Researcher: How does a small protein hold on to a surface where aromatic and other nonpolar side chains lie among charges of both signs? Covering the oily parts can also cut their charged neighbours off from water. That is the problem at this site on the bacterial protein PilH, which our 70-residue minibinder meets with two helices.

The target sequence is: MAIQKILICDDSPTDLANLKNALDGTDCILVTAVNGEEVVQKAKSEKPDVIFLDIVMPGMDGYAACRALRDDPETKSIPVIFVSSKHQKADRVWAQMQGAKDLIAKPFEAKEITDKLSAL

The starting binder sequence is: NEQREKIRRKLRDYREMRRERREYVRKEFKKLRDEGAGEESYEELLEIRRQMLEFLENLREEILEMMRNQ

Folding the sequences together gives this model.
């Protein structure tokens, strides 16, 4: 199975750029979102193979977005990996409850991102 | 309207996550009891519970602020 399209979501331009840079060598098409509503909409329209998703965002946060993706038949099969500054043990439990595959702590190394892609 | 829908969605998320915390903590206490776990395991679970409650309190406060601004 080949990952070809990746949706990344973060409301921080710096963190979004860091994710883009980590994924630059993958030859994947990158689609970006800057809030929870946008990531849910683009998951449906772009049908990515994986979503990297921030937790802390104004409005619809990452947990709510992940739950919305899980609850919709059109998007529930898309793996979600959180990338977040919120990475305490409770945050990992919440992430799992919302259906996420994993949680990567910020700050991250590019290898942590690409290793999760390989594990899909 | 759109703002009211956002508030309703957040209220549903809050209620669901409250239920999830309660169920998670209950199940984990039972698991630790059944395993005969030591004090350190219980202390870890209680800290997870504390962190979950802090998250829920912050979410509740966010919802109340959204309602005040409507």
């Amino acid at each position: 199975m080949a990952i070809q399209k990746i949706l990344i979501c973060d409301d921080s331009p710096t963190d979004l750029a860091n994710l883009k840079n980590a994924l630059d060598g993958t030859d994947c098409i990158l689609v970006t979102a800057v809030n929870g509503e946008e990531v849910v909409q683009k998951a449906k329209s772009e049908k990515p193979d994986v979503i990297f998703l921030d937790i802390v965002m104004p409005g619809m946060d990452g947990y709510a977005a992940c739950r919305a993706l899980r609850d919709d038949p059109e998007t529930k099969s898309i793996p979600v990996i959180f990338v977040s500054s919120k990475h305490q043990k409770a945050d990992r439990v919440w992430a799992q409850m919302q259906g996420a595959k994993d949680l990567i702590a910020k700050p991250f190394e590019a290898k942590e991102i690409t290793d999760k892609l390989s594990a899909l | 309207n759109e703002q009211r829908e956002k508030i309703r969605r957040k209220l549903r998320d809050y209620r669901e996550m409250r239920r999830e915390r309660r169920e998670y903590v209950r199940k984990e206490f039972k698991k630790l009891r059944d395993e005969g776990a030591g004090e350190e395991s219980y202390e870890e679970l209680l800290e997870i519970r504390r962190q979950m409650l802090e998250f829920l309190e912050n979410l509740r406060e966010e919802i109340l602020e959204m309602m005040r601004n409507q």

Modeller: All structures here, and every shift in binding, are computed predictions that no measurement has confirmed. At the start, the binder's M17, R21, Y24, M52, F55 and L56 cover a patch formed by the target's Y63, V93, W94 and M97. Beside it, the binder's D13, E16 and E20 form salt bridges with the target's R67, and the binder's E44 pairs with the target's K89. Each candidate makes one substitution in the binder and is compared with the running best.

Researcher: Is the E61R candidate predicted to be a stronger binder?

Modeller: Yes, stronger in the prediction, and it becomes the running best. Position 61 is on helix 2, where neither glutamate nor arginine keeps a steady contact with the target. Reversing the charge might have a longer-range electrostatic effect, but the contacts do not explain the gain.

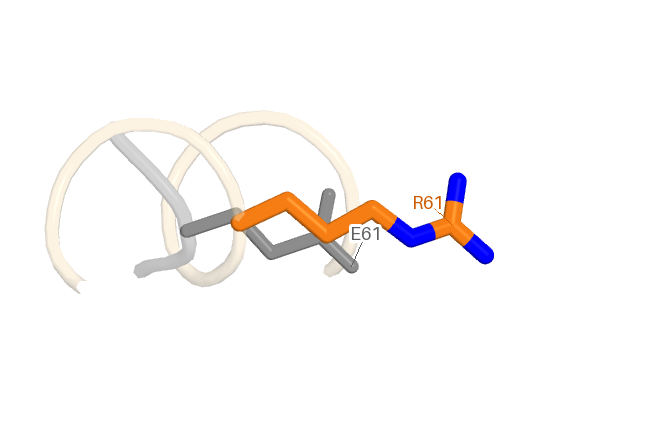
E61R, with no target residue near enough to draw; close-ups show the old side chain in gray, the new one in orange and target residues in blue. In every panel, a dashed line is a polar contact in that particular model; only those that persist from model to model count as bonds in the text.

Researcher: What is your verdict on R21Y: a help, a hindrance, or neither?

Modeller: A predicted help, so it is carried forward with E61R. On helix 1, the arginine lies against the target's W94, whereas the tyrosine only grazes it. Elsewhere, the binder's M52 gains contact with the target's M97. The benefit may therefore be indirect, coming from how the neighbouring side chains settle.

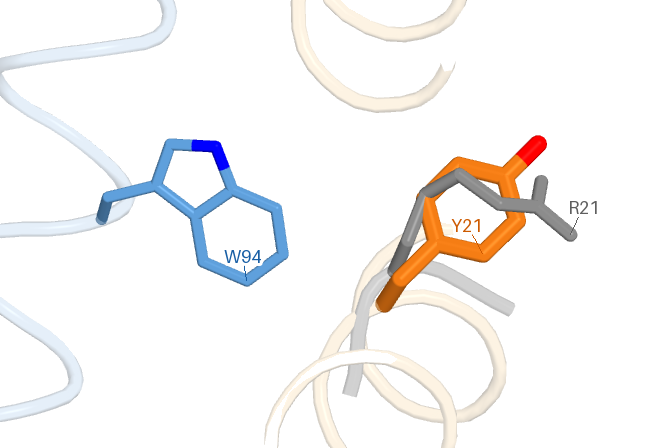
R21Y beside the target's W94.

Researcher: Tell me whether R9N looks favourable or unfavourable for binding.

Modeller: Neither; it is computed to be neutral, and R9 stays. This helix 1 arginine forms a salt bridge with the target's E37, while the shorter, uncharged asparagine has no lasting partner. The bridge seems to contribute little, as is common when water competes for both charges.

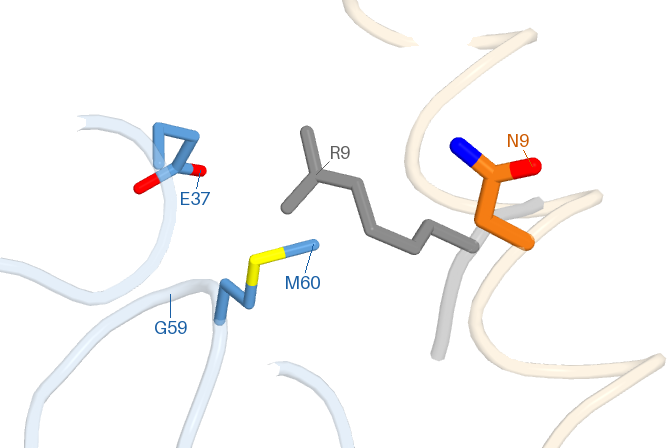
R9N with the target's E37, G59 and M60.

Researcher: Would the binder be expected to bind better or worse after M17L?

Modeller: Worse, according to the prediction, so M17 is kept. From helix 1, the methionine touches both Y63 and W94 of the target, and leucine keeps only W94. Both side chains are nonpolar, which suggests that shape matters: branched leucine may lack the reach and flexibility to fit between these rings.

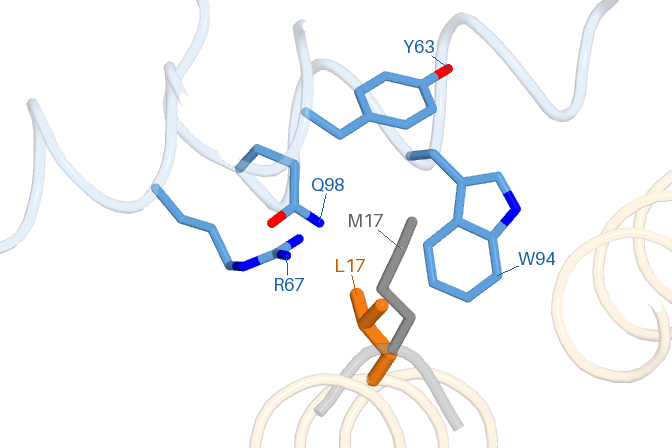
M17L among the target's Y63, R67, W94 and Q98.

Researcher: What happens to binding in the F55Y candidate?

Modeller: It is predicted to go up, and F55Y joins E61R and R21Y in the running best. The phenylalanine on helix 2 rests against the target's Y63 and W94. Tyrosine preserves that packing, and its hydroxyl adds a hydrogen bond to the target's D61. This plausibly outweighs the loss of a hydrogen bond between the binder's E20 and the target's Q98.

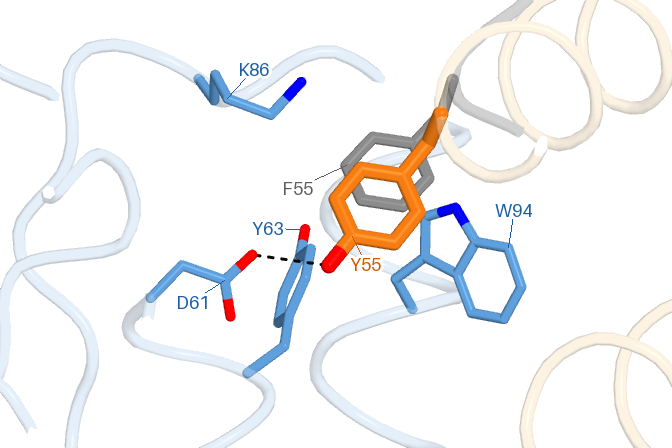
F55Y with the target's D61, Y63, K86 and W94.

Researcher: Is M17E likely to strengthen binding?

Modeller: No, it is predicted to weaken it greatly, and it is dropped. In the running best, M17 now lies against the target's R67 and W94. Glutamate touches both and adds a salt bridge with R67, while the binder's E20 regains its hydrogen bond to the target's Q98. The likely trouble is the cost of stripping water from a carboxylate beside a tryptophan ring, which those added bonds may not repay.

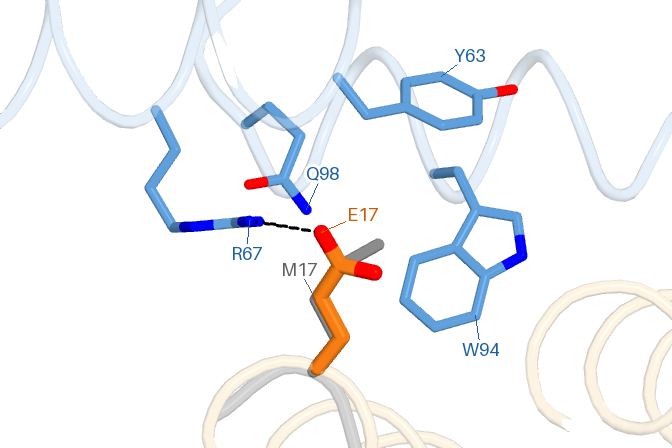
M17E among the target's Y63, R67, W94 and Q98.

Researcher: Is the E62D candidate modelled as a stronger binder?

Modeller: No, it is expected to bind about as well, so E62 remains. This helix 2 glutamate only brushes the target's G59, and the shorter aspartate makes no regular contact. The charge is conserved, and there appears to be little to lose.

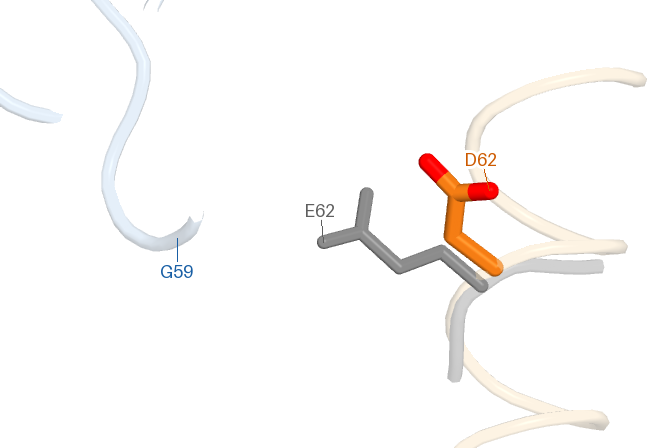
E62D near the target's G59.

Researcher: Would you call Y24R a help, a hindrance, or neither?

Modeller: A large hindrance in the prediction, so Y24 stays. The tyrosine on helix 1 covers the target's V93 and M97. With arginine, the binder cannot be placed reliably on the target, so I cannot describe new contacts. My inference from the old ones is that this nonpolar surface suits a broad ring much better than a charged group.

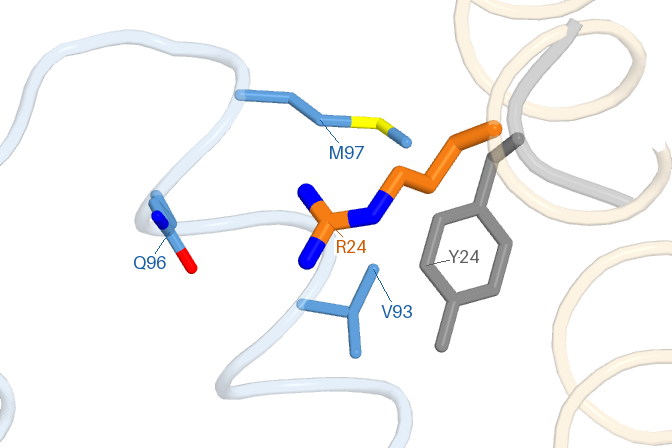
Y24R, laid onto the earlier design's pose, with the target's V93, Q96 and M97.

Researcher: Is Y55K favourable or unfavourable for predicted binding?

Modeller: Strongly unfavourable, as computed, and it is not kept. Lysine still touches the target's W94, but gives up the tyrosine's contact with Y63 and hydrogen bond to D61. It instead meets the target's A90, hydrogen bonds to Q88 and forms a salt bridge with D91, close to the like charge of K86 on the same chain. Elsewhere, the binder's E20 loses its bridge to the target's R67, and the binder's E44 and I48 lose packing against the target's K89 and A90, respectively. The new contacts, including one from the binder's Y21 to the target's W94, apparently cannot replace what the ring provides.

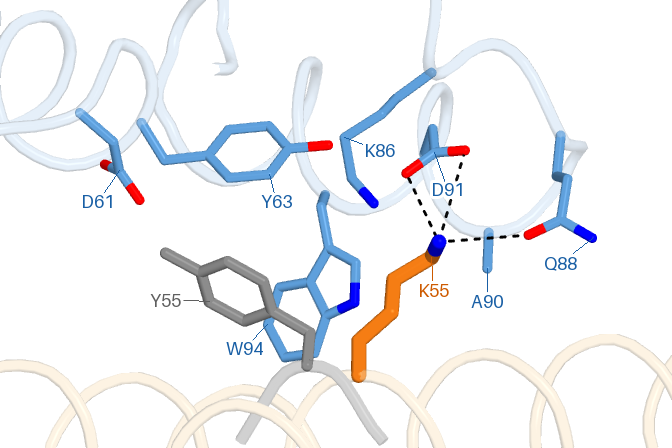
Y55K with the target's D61, Y63, K86, Q88, A90, D91 and W94.

Researcher: Would the binder do better or worse after R50Q?

Modeller: Neither; predicted binding is similar, and R50 is retained. Neither side chain engages the target steadily from this helix 2 position. The binder's E20 picks up a hydrogen bond to the target's Q98, and the binder's E44 loses packing against the target's K89, with no evident net effect.

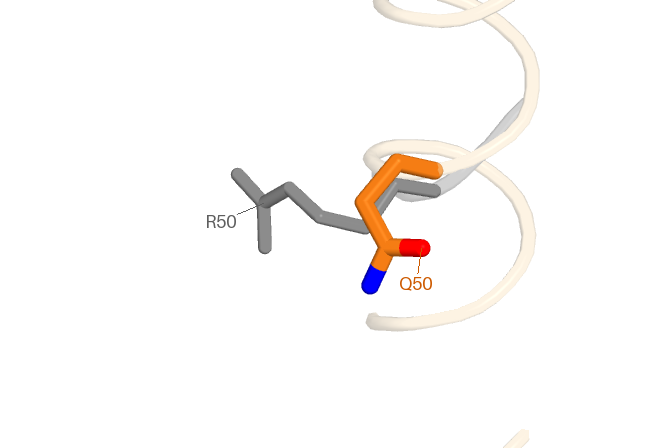
R50Q, with no target residue near enough to draw.

Researcher: What happens to binding with E20Q?

Modeller: It is predicted to stay put, so the running best is unchanged. On helix 1, glutamine trades the glutamate's salt bridge with the target's R67 for contact with the target's M97 and a hydrogen bond to its Q98. The binder's E16 also loses its bridge to R67, but no longer sits near the target's negatively charged D71, and the binder's E44 loses packing against the target's K89. The gains and losses may roughly cancel.

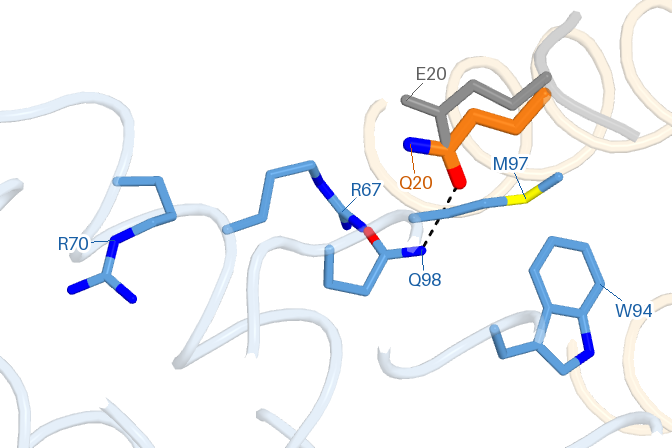
E20Q with the target's R67, R70, W94, M97 and Q98.

Researcher: Is I48L likely to strengthen binding?

Modeller: No, the prediction is neutral, and I48 stays. Either isomer on helix 2 sits against the target's K89 and A90. With leucine, the binder's Y21 and M52 gain contact with the target's W94 and A90, respectively, while the binder's E44 and Q51 let go of the target's K89 and Q88. This spot seems to accept either branching pattern.

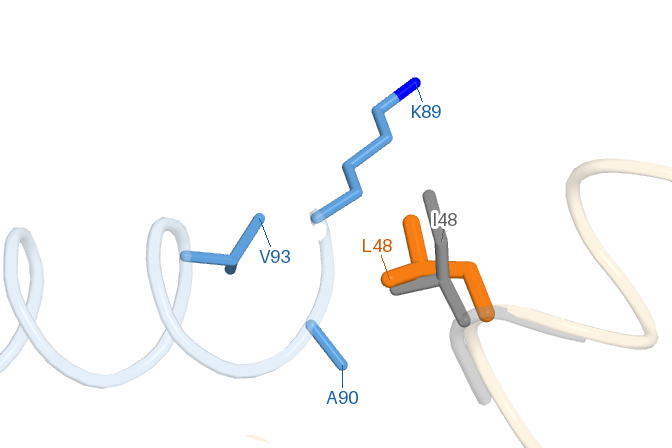
I48L beside the target's K89, A90 and V93.

Researcher: Is the E20L candidate expected to be a stronger binder?

Modeller: No, it is modelled as binding about as well, and E20 is kept. Leucine leans on the target's M97, and the salt bridges from binder positions 16 and 20 to the target's R67 disappear, as does the closeness of the binder's E16 to the target's D71. The binder's M17 gains the target's Q98, while the binder's M52 loses the target's V93. As with glutamine, other contacts seem able to stand in for the charge.

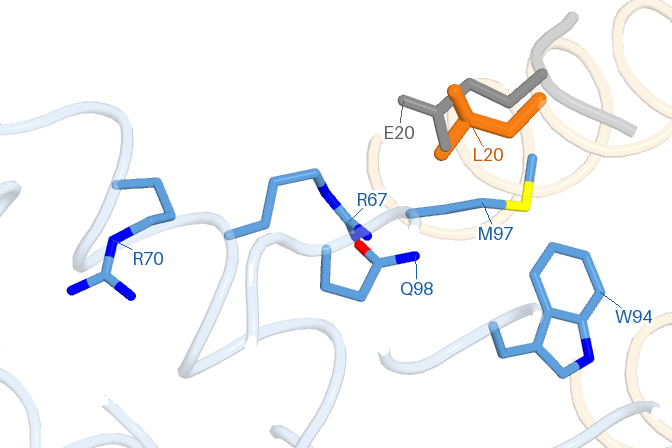
E20L with the target's R67, R70, W94, M97 and Q98.

Researcher: Your verdict on Y55R: a help, a hindrance, or neither?

Modeller: A severe predicted hindrance, so Y55 remains. Arginine just skims the target's W94 and loses the tyrosine's contacts with D61 and Y63. The binder's M52 also comes away from the target's V93 and M97, although the binder's E20 and Y21 gain contacts. Together with lysine, this suggests that a long, positive side chain is a poor replacement for a ring against the target's aromatic pair.

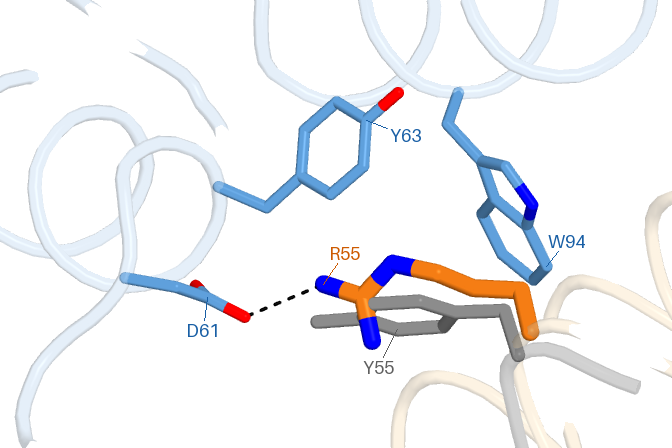
Y55R with the target's D61, Y63 and W94.

Researcher: Tell me whether E44D looks favourable or unfavourable.

Modeller: Neither; it looks neutral in the prediction and is not carried forward. The helix 2 glutamate lies along the target's K89 and forms a salt bridge with it, whereas the shorter aspartate hardly reaches it. That close pairing seems dispensable, at least while a negative charge stays nearby.

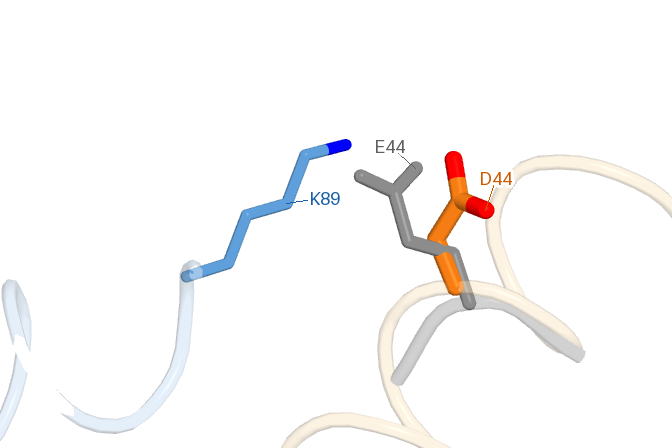
E44D beside the target's K89.

Researcher: Would predicted binding be better or worse after D13Y?

Modeller: Neither, it is expected to be similar, so D13 stays. The helix 1 aspartate forms a salt bridge with the target's R67. Tyrosine instead spreads over the target's Y63, A64 and R67 and hydrogen bonds to the A64 backbone, while the binder's M17 gains contact with the target's Q98. The broader contact may only just make up for the lost charge pair.

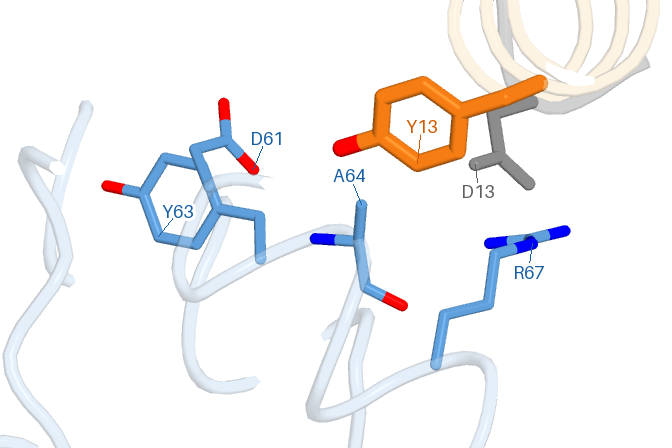
D13Y with the target's D61, Y63, A64 and R67.

Researcher: Is L59M likely to strengthen binding?

Modeller: No, it is predicted to be neutral, and L59 is kept. Neither leucine nor methionine holds a steady contact with the target from this helix 2 position, so exchanging one nonpolar side chain for another probably changes little.

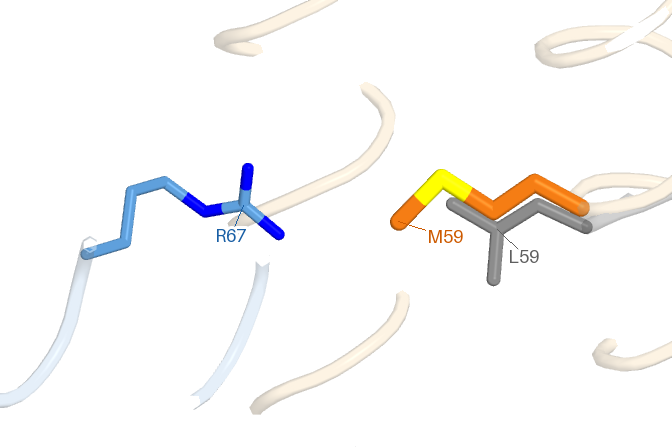
L59M with the target's R67.

Researcher: Which design is best overall?

Modeller: The one carrying E61R+R21Y+F55Y. It is predicted to bind far better than the start, and its interface is modelled with confidence.

Its sequence is: NEQREKIRRKLRDYREMRREYREYVRKEFKKLRDEGAGEESYEELLEIRRQMLEYLENLRREILEMMRNQ

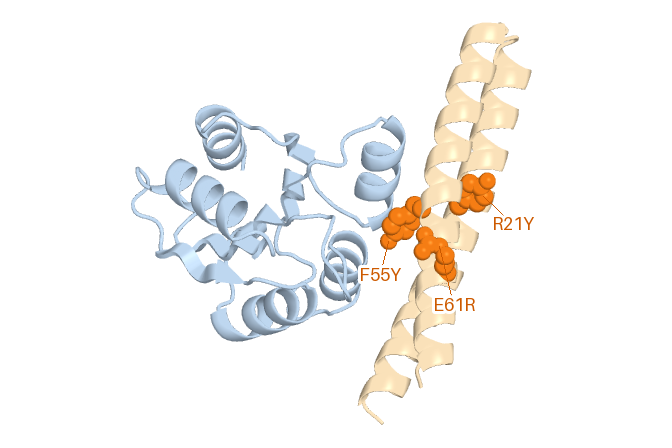
The whole final complex, with the target in pale blue, the binder in pale orange and the side chains that differ from the start as orange spheres.

Researcher: What does this target want from a binder?

Modeller: The predictions favour uncharged, well-fitted side chains over the target's Y63, V93, W94 and M97, with the clearest evidence at binder positions 17, 24 and 55. They favour flexible methionine at 17, an aromatic ring at 24, and tyrosine at 55, where it both packs and reaches the target's D61. The binder's M52 and L56 complete that nonpolar cover, though no candidate varies them, and position 48 takes isoleucine or leucine. Tyrosine at 21 and arginine at 61 are also favoured, for reasons their own contacts leave unclear.

The surrounding salt bridges are more forgiving. Binder positions 9, 13, 20 and 44 can each give one up at little predicted cost, although that does not show they could all go together. The things to avoid are a negative charge at 17, a positive charge at 24 or 55 and, less severely, leucine at 17. At 17 and 55, even a new salt bridge does not rescue predicted binding when a charge replaces the side chain that fits the patch.